Recognizing a mixed polar and nonpolar strand surface: an antibody Fv against a DUF2190 family protein

The target is a DUF2190 family protein from an archaeon, and the sequence shown may be only one domain of it. The site poses a mixed chemical problem. Strand residues Leu69, Asn70 and Gln71 place a greasy side chain beside two polar ones, with Ile67 and Thr68 just before them. Nearby lie Ala22, Arg39 and Ala41, and charges of both signs: Glu27, Asp65, Lys148. A binder must cover the nonpolar patches without leaving the polar groups unsatisfied. Structures and binding verdicts alike are computed, the verdicts from a predicted score of the interface, and nothing here has been measured.

Target sequence: MPNRTIVLKGTGIRKERVGLGAITPGELVSINSSDQYIRHAVAQGNARKIFVVEDDLQGNDIDDDYITLNQVQANVMHSGEEVYAWLAILENVAIGAALVSAGNGQLQAYVAPVSAEGSPLYTETHDSNVIVAYALEAVDLSTSGTAKSRIEVEIA

The binder is an antibody Fv. Its residues carry the prefix H: (heavy chain) or L: (light chain), and each chain is numbered sequentially; residues without a prefix belong to the target.

Starting binder: VH: EVQLVESGGGLVQPGGSLRLSCAASGFTDKKYVMHWVRQAPGKGLEWVASINVQSGNAYYADSVKGRFTISADTSKNTAYLQMNSLRAEDTAVYYCARTGKKRSPDYELEFDYWGQGTLVTVSS VL: DIQMTQSPSSLSASVGDRVTITCRASQDIYNGLAWYQQKPGKAPKLLIYSADKLESGVPSRFSGSRSGTDFTLTISSLQPEDFATYYCQQAAYNTPYITFGQGTKVEIK

This is the structural model for those sequences.
């Protein structure tokens, strides 16, 4: 049965802010210097686990977007809670894959940094700050062109 | 079938006031942002103000802040621009324009529909 | 504020020519840029959104591209109806302020 809500397990902390730009339920957001929600913009950057949720009090579902300058409903999610988040196009993730911001409000597979010699860097502290969630299901968009999909994830 | 029609333009003296209207018809969506954009004779486009008609949140260009007020009446599908303390440099054709539903995850504020424009002339 | 520097301010071209117009943003706006065409006495018309997406009903000879903060509108083979003024518009995801380029007038040679 397809999911009909963004928060799958847990409650999070609901917050409302004016949003800039169009934002789709299930997108990852950050807070700008004017205390407004924007889609998280930095691929593999530090992220609070804030996900936009459906505006159910207005009768909207997860496929009803917010447009710029709407009051946006979002939840601050806790570790272990479960979210129906957006996966970026062309991603191929397995169950348990670590996911980070794709830089457009969607998630992508984590790619460990490498040294100048090409060896993986020891970045455990950095990884804990950038990893947003872990995949609870496998999703393969690698041959789907511009199709995108939500994915069930557990918040890191 | 979708239309934006401006009205209320005219000749006004400096320091005067004028109220522009933008009537929308043929739209099925209730969520949109309405904008006013002006174009002085022989010049380029200048954004003036925007309002989210659902939330009422509004933003203004610095050149008009404190003098102009954008508003919307959703029951009439009409947006307004109240222009006070008018100056000669406010002389322009005023267009209303609209941003509707998100078309791409990356694009924020394209203006997909425009009205025909109404001329405001501020001169003594 | 984000400034858009559009160039050239005007150009002369013949039917069939390939025409390019550029806009440079003063800071990163990602893909948040639109292109408009305006004919004399008419309202602007949306051509390109999200830097490179073609609006419905716009001929495929129009295309847009982005390289960092540099954005380009291309007309691959200029037609008589394409003589007009073109504007870019920033629609950055992180500011409510909207800015247009200065415009580029495309004239018959």
């Amino acid at each position: 049965m397809p999911n009909r809500t963004i928060v799958l397990k847990g409650t999070g902390i609901r917050k409302e802010r004016v949003g800039l730009g169009a934002i789709t339920p299930g997108e990852l957001v950050s807070i700008n210097s004017s205390d407004q929600y924007i889609r998280h913009a930095v691929a593999q950057g530090n992220a609070r686990k804030i996900f936009v949720v459906e505006d159910d009090l207005q009768g909207n579902d997860i496929d009803d977007d917010y447009i710029t300058l709407n009051q946006v409903q979002a939840n601050v999610m806790h570790s272990g809670e479960e979210v129906y988040a957006w996966l970026a196009i062309l991603e191929n993730v397995a169950i348990g894959a670590a996911l980070v911001s794709a830089g457009n409000g969607q998630l992508q597979a984590y790619v460990a940094p490498v040294s100048a010699e090409g060896s993986p860097l020891y970045t455990e502290t950095h990884d804990s700050n950038v990893i947003v969630a872990y995949a609870l299901e496998a999703v393969d968009l690698s041959t789907s062109g511009t199709a995108k999909s939500r994915i069930e994830v557990e918040i890191a | 079938e979708v239309q934006l029609v401006e009205s209320g333009g005219g000749l006004v003296q400096p320091g005067g006031s004028l109220r522009l209207s933008c009537a929308a018809s043929g739209f099925t969506d209730k969520k949109y942002v309405m904008h006013w954009v002006r174009q002085a004779p022989g010049k380029g486009l200048e954004w003036v103000a925007s309002i989210n008609v659902q939330s009422g949140n509004a933003y203004y260009a610095d050149s008009v802040k404190g003098r102009f007020t954008i508003s919307a009446d959703t029951s009439k599908n009409t947006a307004y621009l109240q222009m006070n303390s008018l100056r000669a440099e406010d002389t322009a054709v005023y267009y209303c324009a609209r941003t509707g539903k998100k078309r791409s995850p990356d694009y924020e504020l394209e203006f997909d529909y425009w009205g025909q424009g109404t001329l405001v002339t501020v001169s003594s | 504020d984000i400034q858009m520097t559009q160039s050239p301010s005007s150009l002369s071209a013949s039917v069939g020519d390939r025409v390019t117009i550029t806009c440079r943003a003063s800071q990163d706006i990602y893909n948040g840029l639109a292109w408009y065409q305006q004919k004399p006495g008419k309202a602007p018309k949306l051509l390109i959104y999200s830097a490179d997406k073609l609006e419905s009903g716009v001929p495929s000879r129009f295309s847009g591209s982005r390289s960092g903060t540099d954005f380009t509108l291309t007309i691959s083979s200029l037609q008589p109806e394409d003589f007009a003024t073109y504007y870019c518009q920033q629609a950055a995801y992180n500011t409510p302020y909207i800015t247009f380029g200065q415009g580029t007038k495309v004239e018959i040679k």

Round 1. The mutations are H:Tyr107Asp/H:Leu109Asn, both in CDR-H3. In the starting design, H:Tyr107 only grazes Arg39, while H:Leu109 packs against Thr68. Together, the two CDR-H3 mutations are predicted to leave binding to the target about as it is, so the starting design remains the current lead. H:Asp107 has no lasting contact and H:Asn109 only brushes Thr68, but the backbone of L:Tyr93 gains a hydrogen bond with the backbone of Gly21. That gain may offset the lost packing.

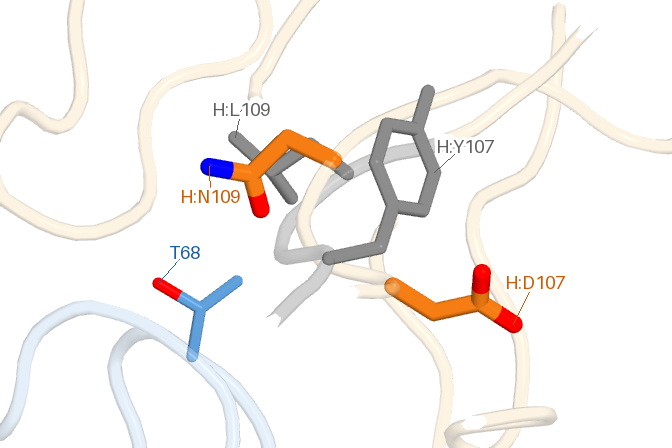
H:Tyr107Asp/H:Leu109Asn near target Thr68, with the old side chains in gray, the new ones in orange and the target's residues in blue. The close-ups each come from a single predicted structure, whose polar contacts are dashed; the discussion ignores those that don't recur across predictions.

Round 2. The mutations are H:Ser55Tyr in CDR-H2 and H:Glu108Thr in CDR-H3. The side chain of H:Ser55 hydrogen-bonds to the backbone of Leu69; H:Glu108 lightly touches Ala22 and Arg39. By the model's reckoning, the H:Ser55Tyr/H:Glu108Thr variant is a far weaker binder than the current lead, which stays unchanged. The modelled complex is too uncertain for new contacts to be read. A bulky tyrosine may fit poorly where a small serine sat, but the loss of the acid at 108 could equally matter.

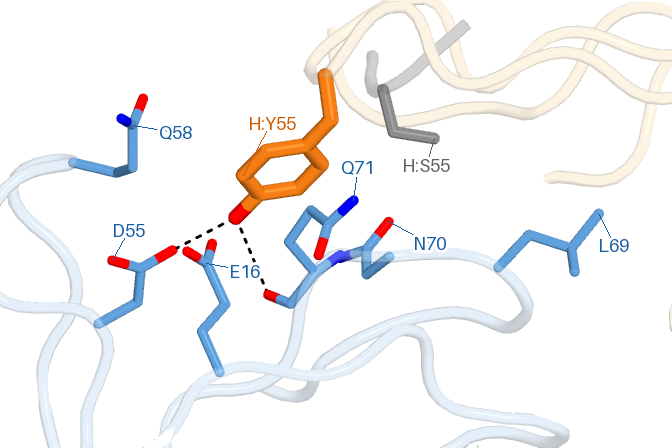
H:Ser55Tyr beside target residues Leu69, Asn70 and Gln71.

Round 3. The binder is changed by H:Tyr32Ser, in CDR-H1. H:Tyr32 makes only slight contact with Ile67. What follows for binding is a predicted impairment, and the current lead is kept. No reliable placement is available for H:Ser32. Serine is much smaller and lacks the aromatic ring, which may leave a gap, though so slight a contact with the target does not itself explain the loss.

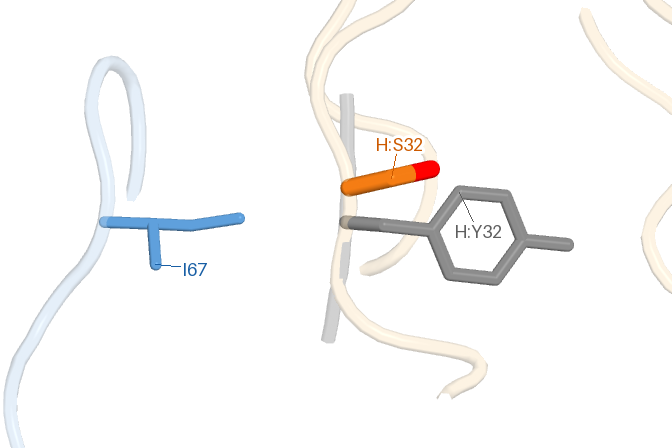
H:Tyr32Ser near target Ile67.

Round 4. Four mutations come together: H:Ser55Asp in CDR-H2, and H:Arg103Pro/H:Glu108Asp/H:Leu109Asn in CDR-H3. Before them, H:Ser55 hydrogen-bonds to the backbone of Leu69, H:Arg103 has no steady contact, H:Glu108 grazes Ala22 and Arg39, and H:Leu109 packs on Thr68. The combined CDR-H2 and CDR-H3 change is predicted to strengthen binding to the target, and this variant becomes the current lead. H:Asp55 now hydrogen-bonds to Asn70 and to the backbone of Gln71, and packs against both residues. H:Pro103 still touches nothing steadily, H:Asp108 just reaches Ala22, and H:Asn109 keeps the packing on Thr68. The polar contacts of H:Asp55 are a plausible source of the gain, but the four mutations are not separated.

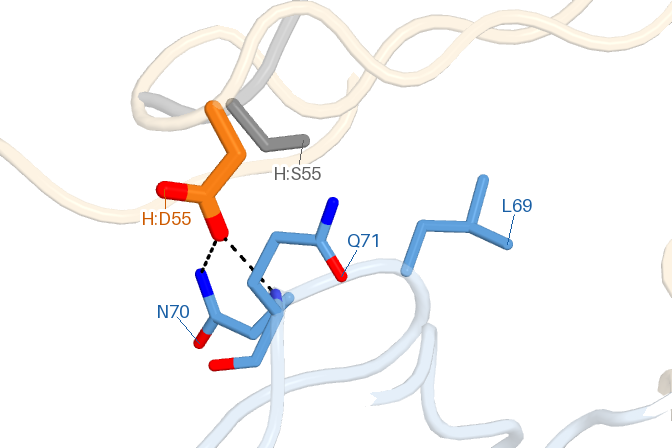
H:Ser55Asp with target residues Leu69, Asn70 and Gln71.

Round 5. The mutation is L:Tyr93Trp, in CDR-L3, where the tyrosine packs on Ala41. By the model's reckoning, the L:Tyr93Trp variant is about as good a binder as the current lead, which is not replaced. L:Trp93 covers Ile38, Arg39 and Ala41, and its backbone hydrogen-bonds with that of Gly21; elsewhere, H:Lys101 comes to rest on Ile67. The larger aromatic ring plausibly accounts for the wider coverage, but the contacts do not explain why no predicted gain comes with it.

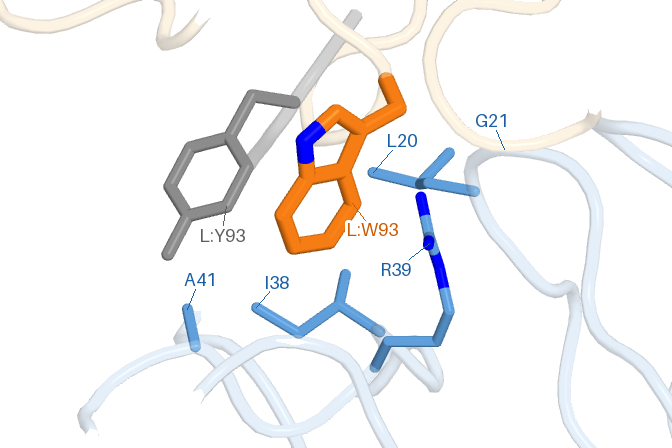
L:Tyr93Trp among target residues Gly21, Ile38, Arg39 and Ala41.

Round 6. The binder is changed by H:Asn57His in CDR-H2 and L:Tyr30Thr in CDR-L1. The side chain of H:Asn57 hydrogen-bonds to the backbone of Leu69, and L:Tyr30 packs on Ala41. What follows for binding is a large predicted impairment, and the current lead stands. The model does not settle on a trustworthy arrangement, so the new contacts are unknown. Histidine's larger ring may not suit the place of the compact asparagine, but the light-chain mutation shares the blame.

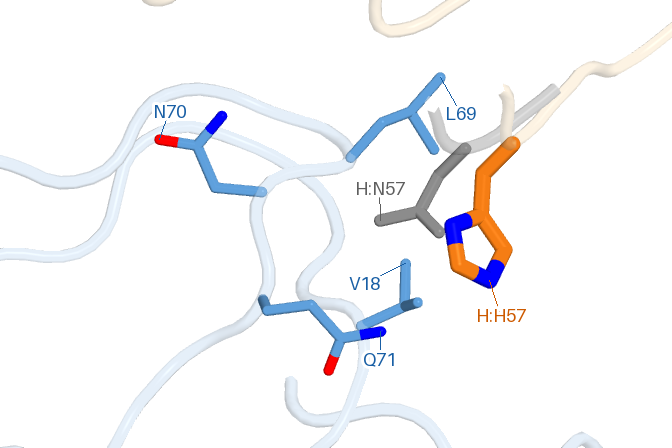
H:Asn57His near target residues Val18, Leu69, Asn70 and Gln71.

Round 7. The mutation is L:Thr95Val, in CDR-L3. L:Thr95 merely grazes Leu20. This CDR-L3 mutation in the binder is predicted to weaken binding to the target greatly, and it is not carried forward. The new pose is unreliable. Valine is close to threonine in size but lacks its hydroxyl group; the marginal contact with Leu20 does not explain so large a drop.

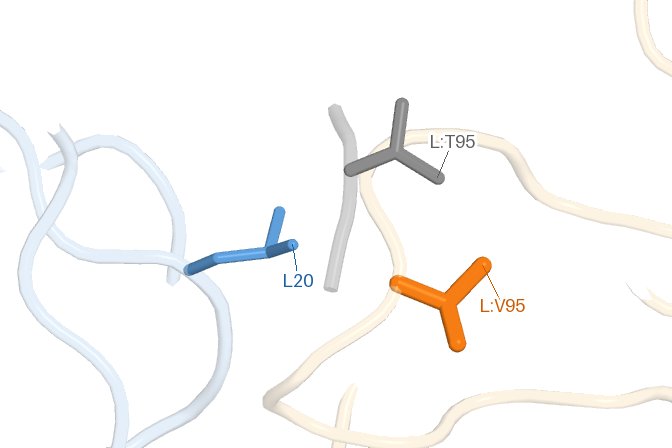
L:Thr95Val beside target Leu20.

Round 8. The mutation is H:Tyr59Met, in CDR-H2. H:Tyr59 hydrogen-bonds to Gln36 and packs on Leu69. By the model's reckoning, the H:Tyr59Met variant is a stronger binder than the current lead and takes its place. H:Met59 gives up the hydrogen bond but still packs on Leu69, where H:Asn57 now packs too. L:Tyr93 adds contact with Arg39, while H:Lys31 loses its packing on Ile67. A nonpolar, flexible methionine probably suits Leu69 well enough to repay the lost hydrogen bond.

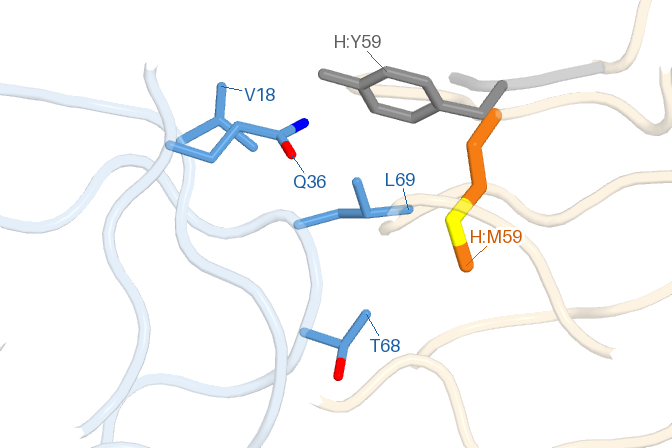
H:Tyr59Met with target residues Gln36 and Leu69.

Round 9. The binder is changed by L:Tyr93Trp, now tested on the new lead, in which L:Tyr93 packs on Arg39 and Ala41. What follows for binding is predicted to be no clear net effect, and the lead is unchanged. L:Trp93 packs on the same two residues, and H:Lys31 regains its contact with Ile67. One large aromatic ring seems to do the work of the other here.

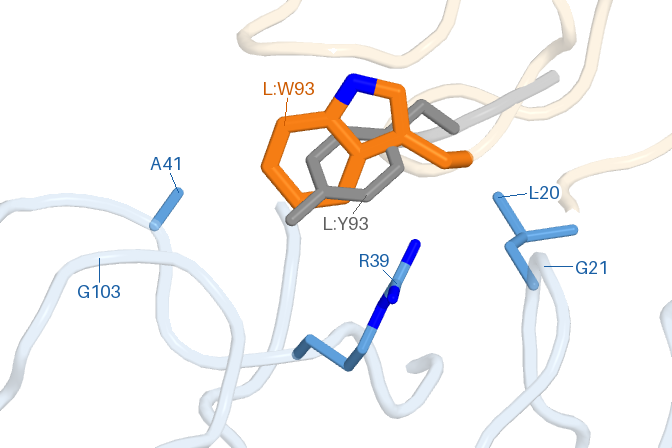
L:Tyr93Trp near target residues Arg39 and Ala41, in the later lead.

Round 10. The mutations are H:Asn52Ser/H:Asp55Asn/H:Met59Tyr in CDR-H2 and H:Tyr107Phe in CDR-H3. H:Asn52 hydrogen-bonds to the backbone of Thr68 and packs on Leu69 and Asn70. H:Asp55 hydrogen-bonds to Asn70 and to the backbone of Gln71, H:Met59 packs on Leu69, and H:Tyr107 lightly touches Ala22 and Asp65. This set of CDR-H2 and CDR-H3 mutations is predicted to weaken binding to the target severely, and the current lead is retained. No dependable pose shows what replaces the old contacts. Serine's shorter side chain may cover less than H:Asn52 did, but the four mutations cannot be told apart.

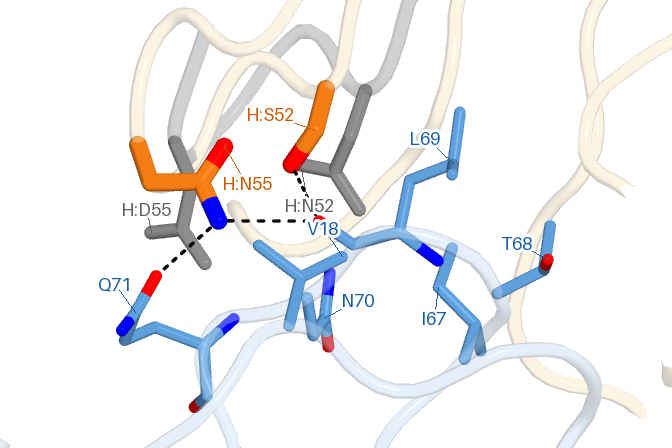
H:Asn52Ser and H:Asp55Asn along target residues Thr68, Leu69, Asn70 and Gln71.

Round 11. The mutations are H:Asp106Phe in CDR-H3 and L:Tyr30Phe in CDR-L1. H:Asp106 forms a salt bridge with Lys148, and L:Tyr30 packs on Ala41. By the model's reckoning, the H:Asp106Phe/L:Tyr30Phe variant is roughly as good a binder as the current lead, which remains in place. H:Phe106 packs on Arg39 and Asn104, and L:Phe30 keeps to Ala41. Aromatic packing may compensate for the lost charge pairing.

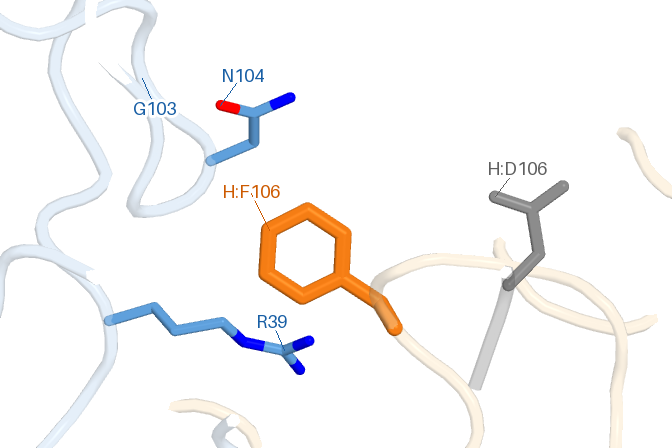
H:Asp106Phe near target residues Arg39, Gly103 and Asn104, with the old binder laid onto the new pose.

Round 12. The binder is changed by L:Tyr30Asn in CDR-L1 and L:Thr95Val in CDR-L3. L:Tyr30 packs on Ala41, while L:Thr95 only skims Leu20. What follows for binding is a predicted enhancement, and the pair enters the current lead. The side chain of L:Asn30 hydrogen-bonds to the backbone of Gly103; L:Val95 makes slight contact with Leu20 and Asn32. The new polar contact may help, but the pair is not separated. L:Thr95Val alone did badly on an earlier lead, so its effect seems to depend on context.

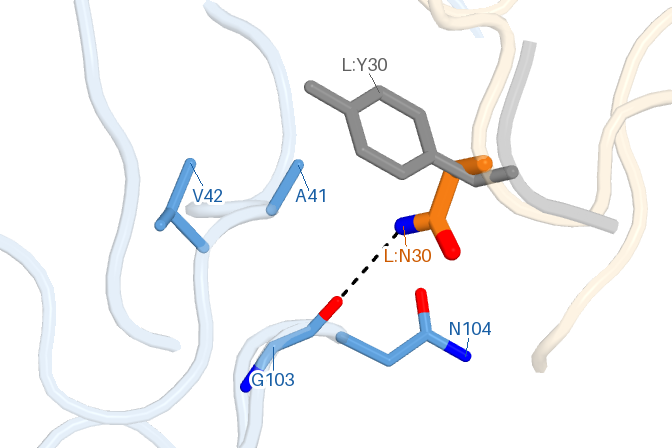
L:Tyr30Asn with target residues Ala41, Gly103 and Asn104.

Round 13. The mutations are H:Gln54Tyr/H:Met59Ile in CDR-H2, H:Tyr107Leu in CDR-H3 and L:Ala92Met in CDR-L3. H:Gln54 hydrogen-bonds to Asn70, and H:Met59 packs on Leu69. H:Tyr107 packs on Ala22 and shares a backbone-to-backbone hydrogen bond with it, and L:Ala92 brushes Leu20. Together, these mutations in three loops are predicted to weaken binding to the target by a wide margin, and the lead is kept. H:Tyr54 only skims Gln58, Asn60 and Asn70, H:Ile59 still packs on Leu69, and H:Leu107 and L:Met92 hold nothing steadily. Hydrogen bonds from H:Asn109 to Thr68 and from the backbone of L:Asn94 to Asn32 also disappear. Lost polar contacts probably contribute, though no single mutation can be blamed.

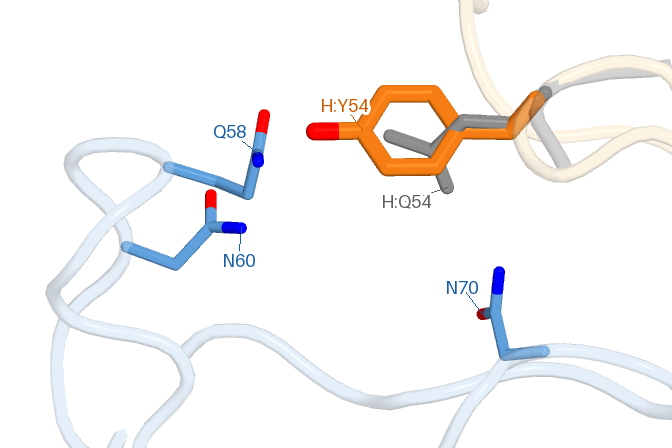
H:Gln54Tyr near target residues Gln58, Asn60 and Asn70.

Round 14. The mutations are H:Tyr107Lys in CDR-H3 and L:Ala92Leu in CDR-L3. H:Tyr107 has its packing and backbone hydrogen bond at Ala22; L:Ala92 barely meets Leu20. By the model's reckoning, the H:Tyr107Lys/L:Ala92Leu variant is about as good a binder as the current lead, which is not displaced. Neither new side chain makes a steady contact, so the contacts do not explain why predicted binding holds up.

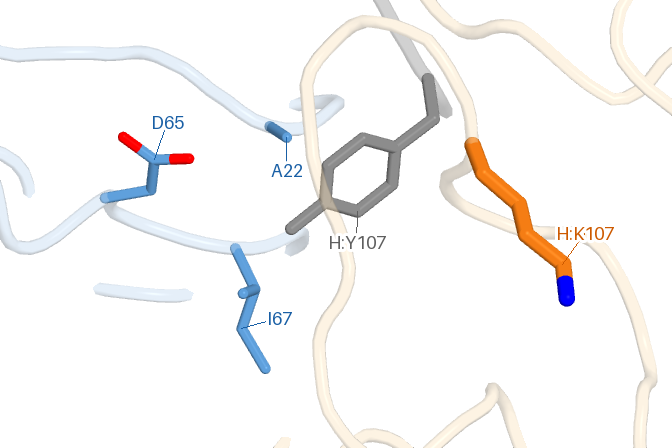
H:Tyr107Lys near target residues Ala22, Asp65 and Ile67.

The overall best is therefore the lead set in round 12, predicted to bind far better than the starting design. It carries H:Ser55Asp/H:Tyr59Met/H:Arg103Pro/H:Glu108Asp/H:Leu109Asn and L:Tyr30Asn/L:Thr95Val.

Final binder: VH: EVQLVESGGGLVQPGGSLRLSCAASGFTDKKYVMHWVRQAPGKGLEWVASINVQDGNAMYADSVKGRFTISADTSKNTAYLQMNSLRAEDTAVYYCARTGKKPSPDYDNEFDYWGQGTLVTVSS VL: DIQMTQSPSSLSASVGDRVTITCRASQDINNGLAWYQQKPGKAPKLLIYSADKLESGVPSRFSGSRSGTDFTLTISSLQPEDFATYYCQQAAYNVPYITFGQGTKVEIK

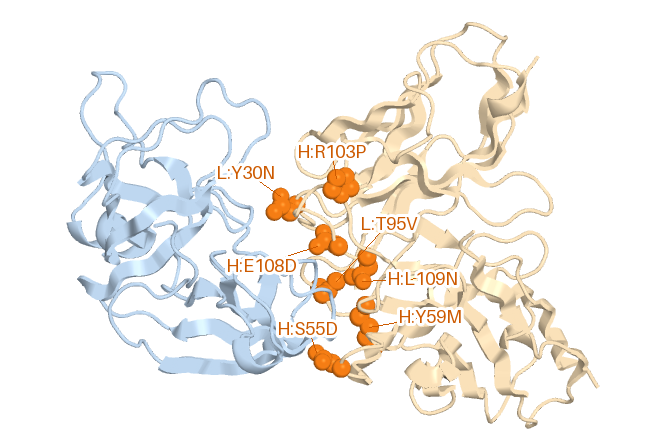
The whole final complex, with the target in pale blue, the binder in pale orange and the side chains that differ from the start as orange spheres.

What the predictions favor at this target is a polar CDR-H2 with one greasy contact. H:Asn52, H:Gln54, H:Asp55 and H:Asn57 supply hydrogen bonds along Thr68 to Gln71, and compact or acidic polar side chains look suited there. Large aromatic replacements at 54, 55 and 57 appear only in variants predicted to do far worse, always with other mutations. At H:59, facing Leu69, methionine is favored over tyrosine by a test of that change alone.

In CDR-H1, H:Lys31 hydrogen-bonds to the backbone of Asp65, H:Val33 packs on Ile67 and Thr68, and H:Tyr32 is best kept. In CDR-H3, H:Asp106 and H:Asp108 pair with basic Arg39, and H:Asp106 also with Lys148. Acids fit that charge, though H:Asp106 lies near acidic Glu27 and phenylalanine there comes out about level. H:Asn109 suits Thr68. H:107 looks tolerant, since aspartate and lysine each appear in variants that hold level.

In the light chain, position 93 wants a large aromatic side chain, tyrosine or tryptophan alike, over Ala41. Asparagine at L:30 can reach the backbone of Gly103, but its benefit is known only alongside L:Thr95Val, a mutation to avoid on its own in the earlier background. Above all, the predictions advise against disturbing several CDR-H2 contacts at once.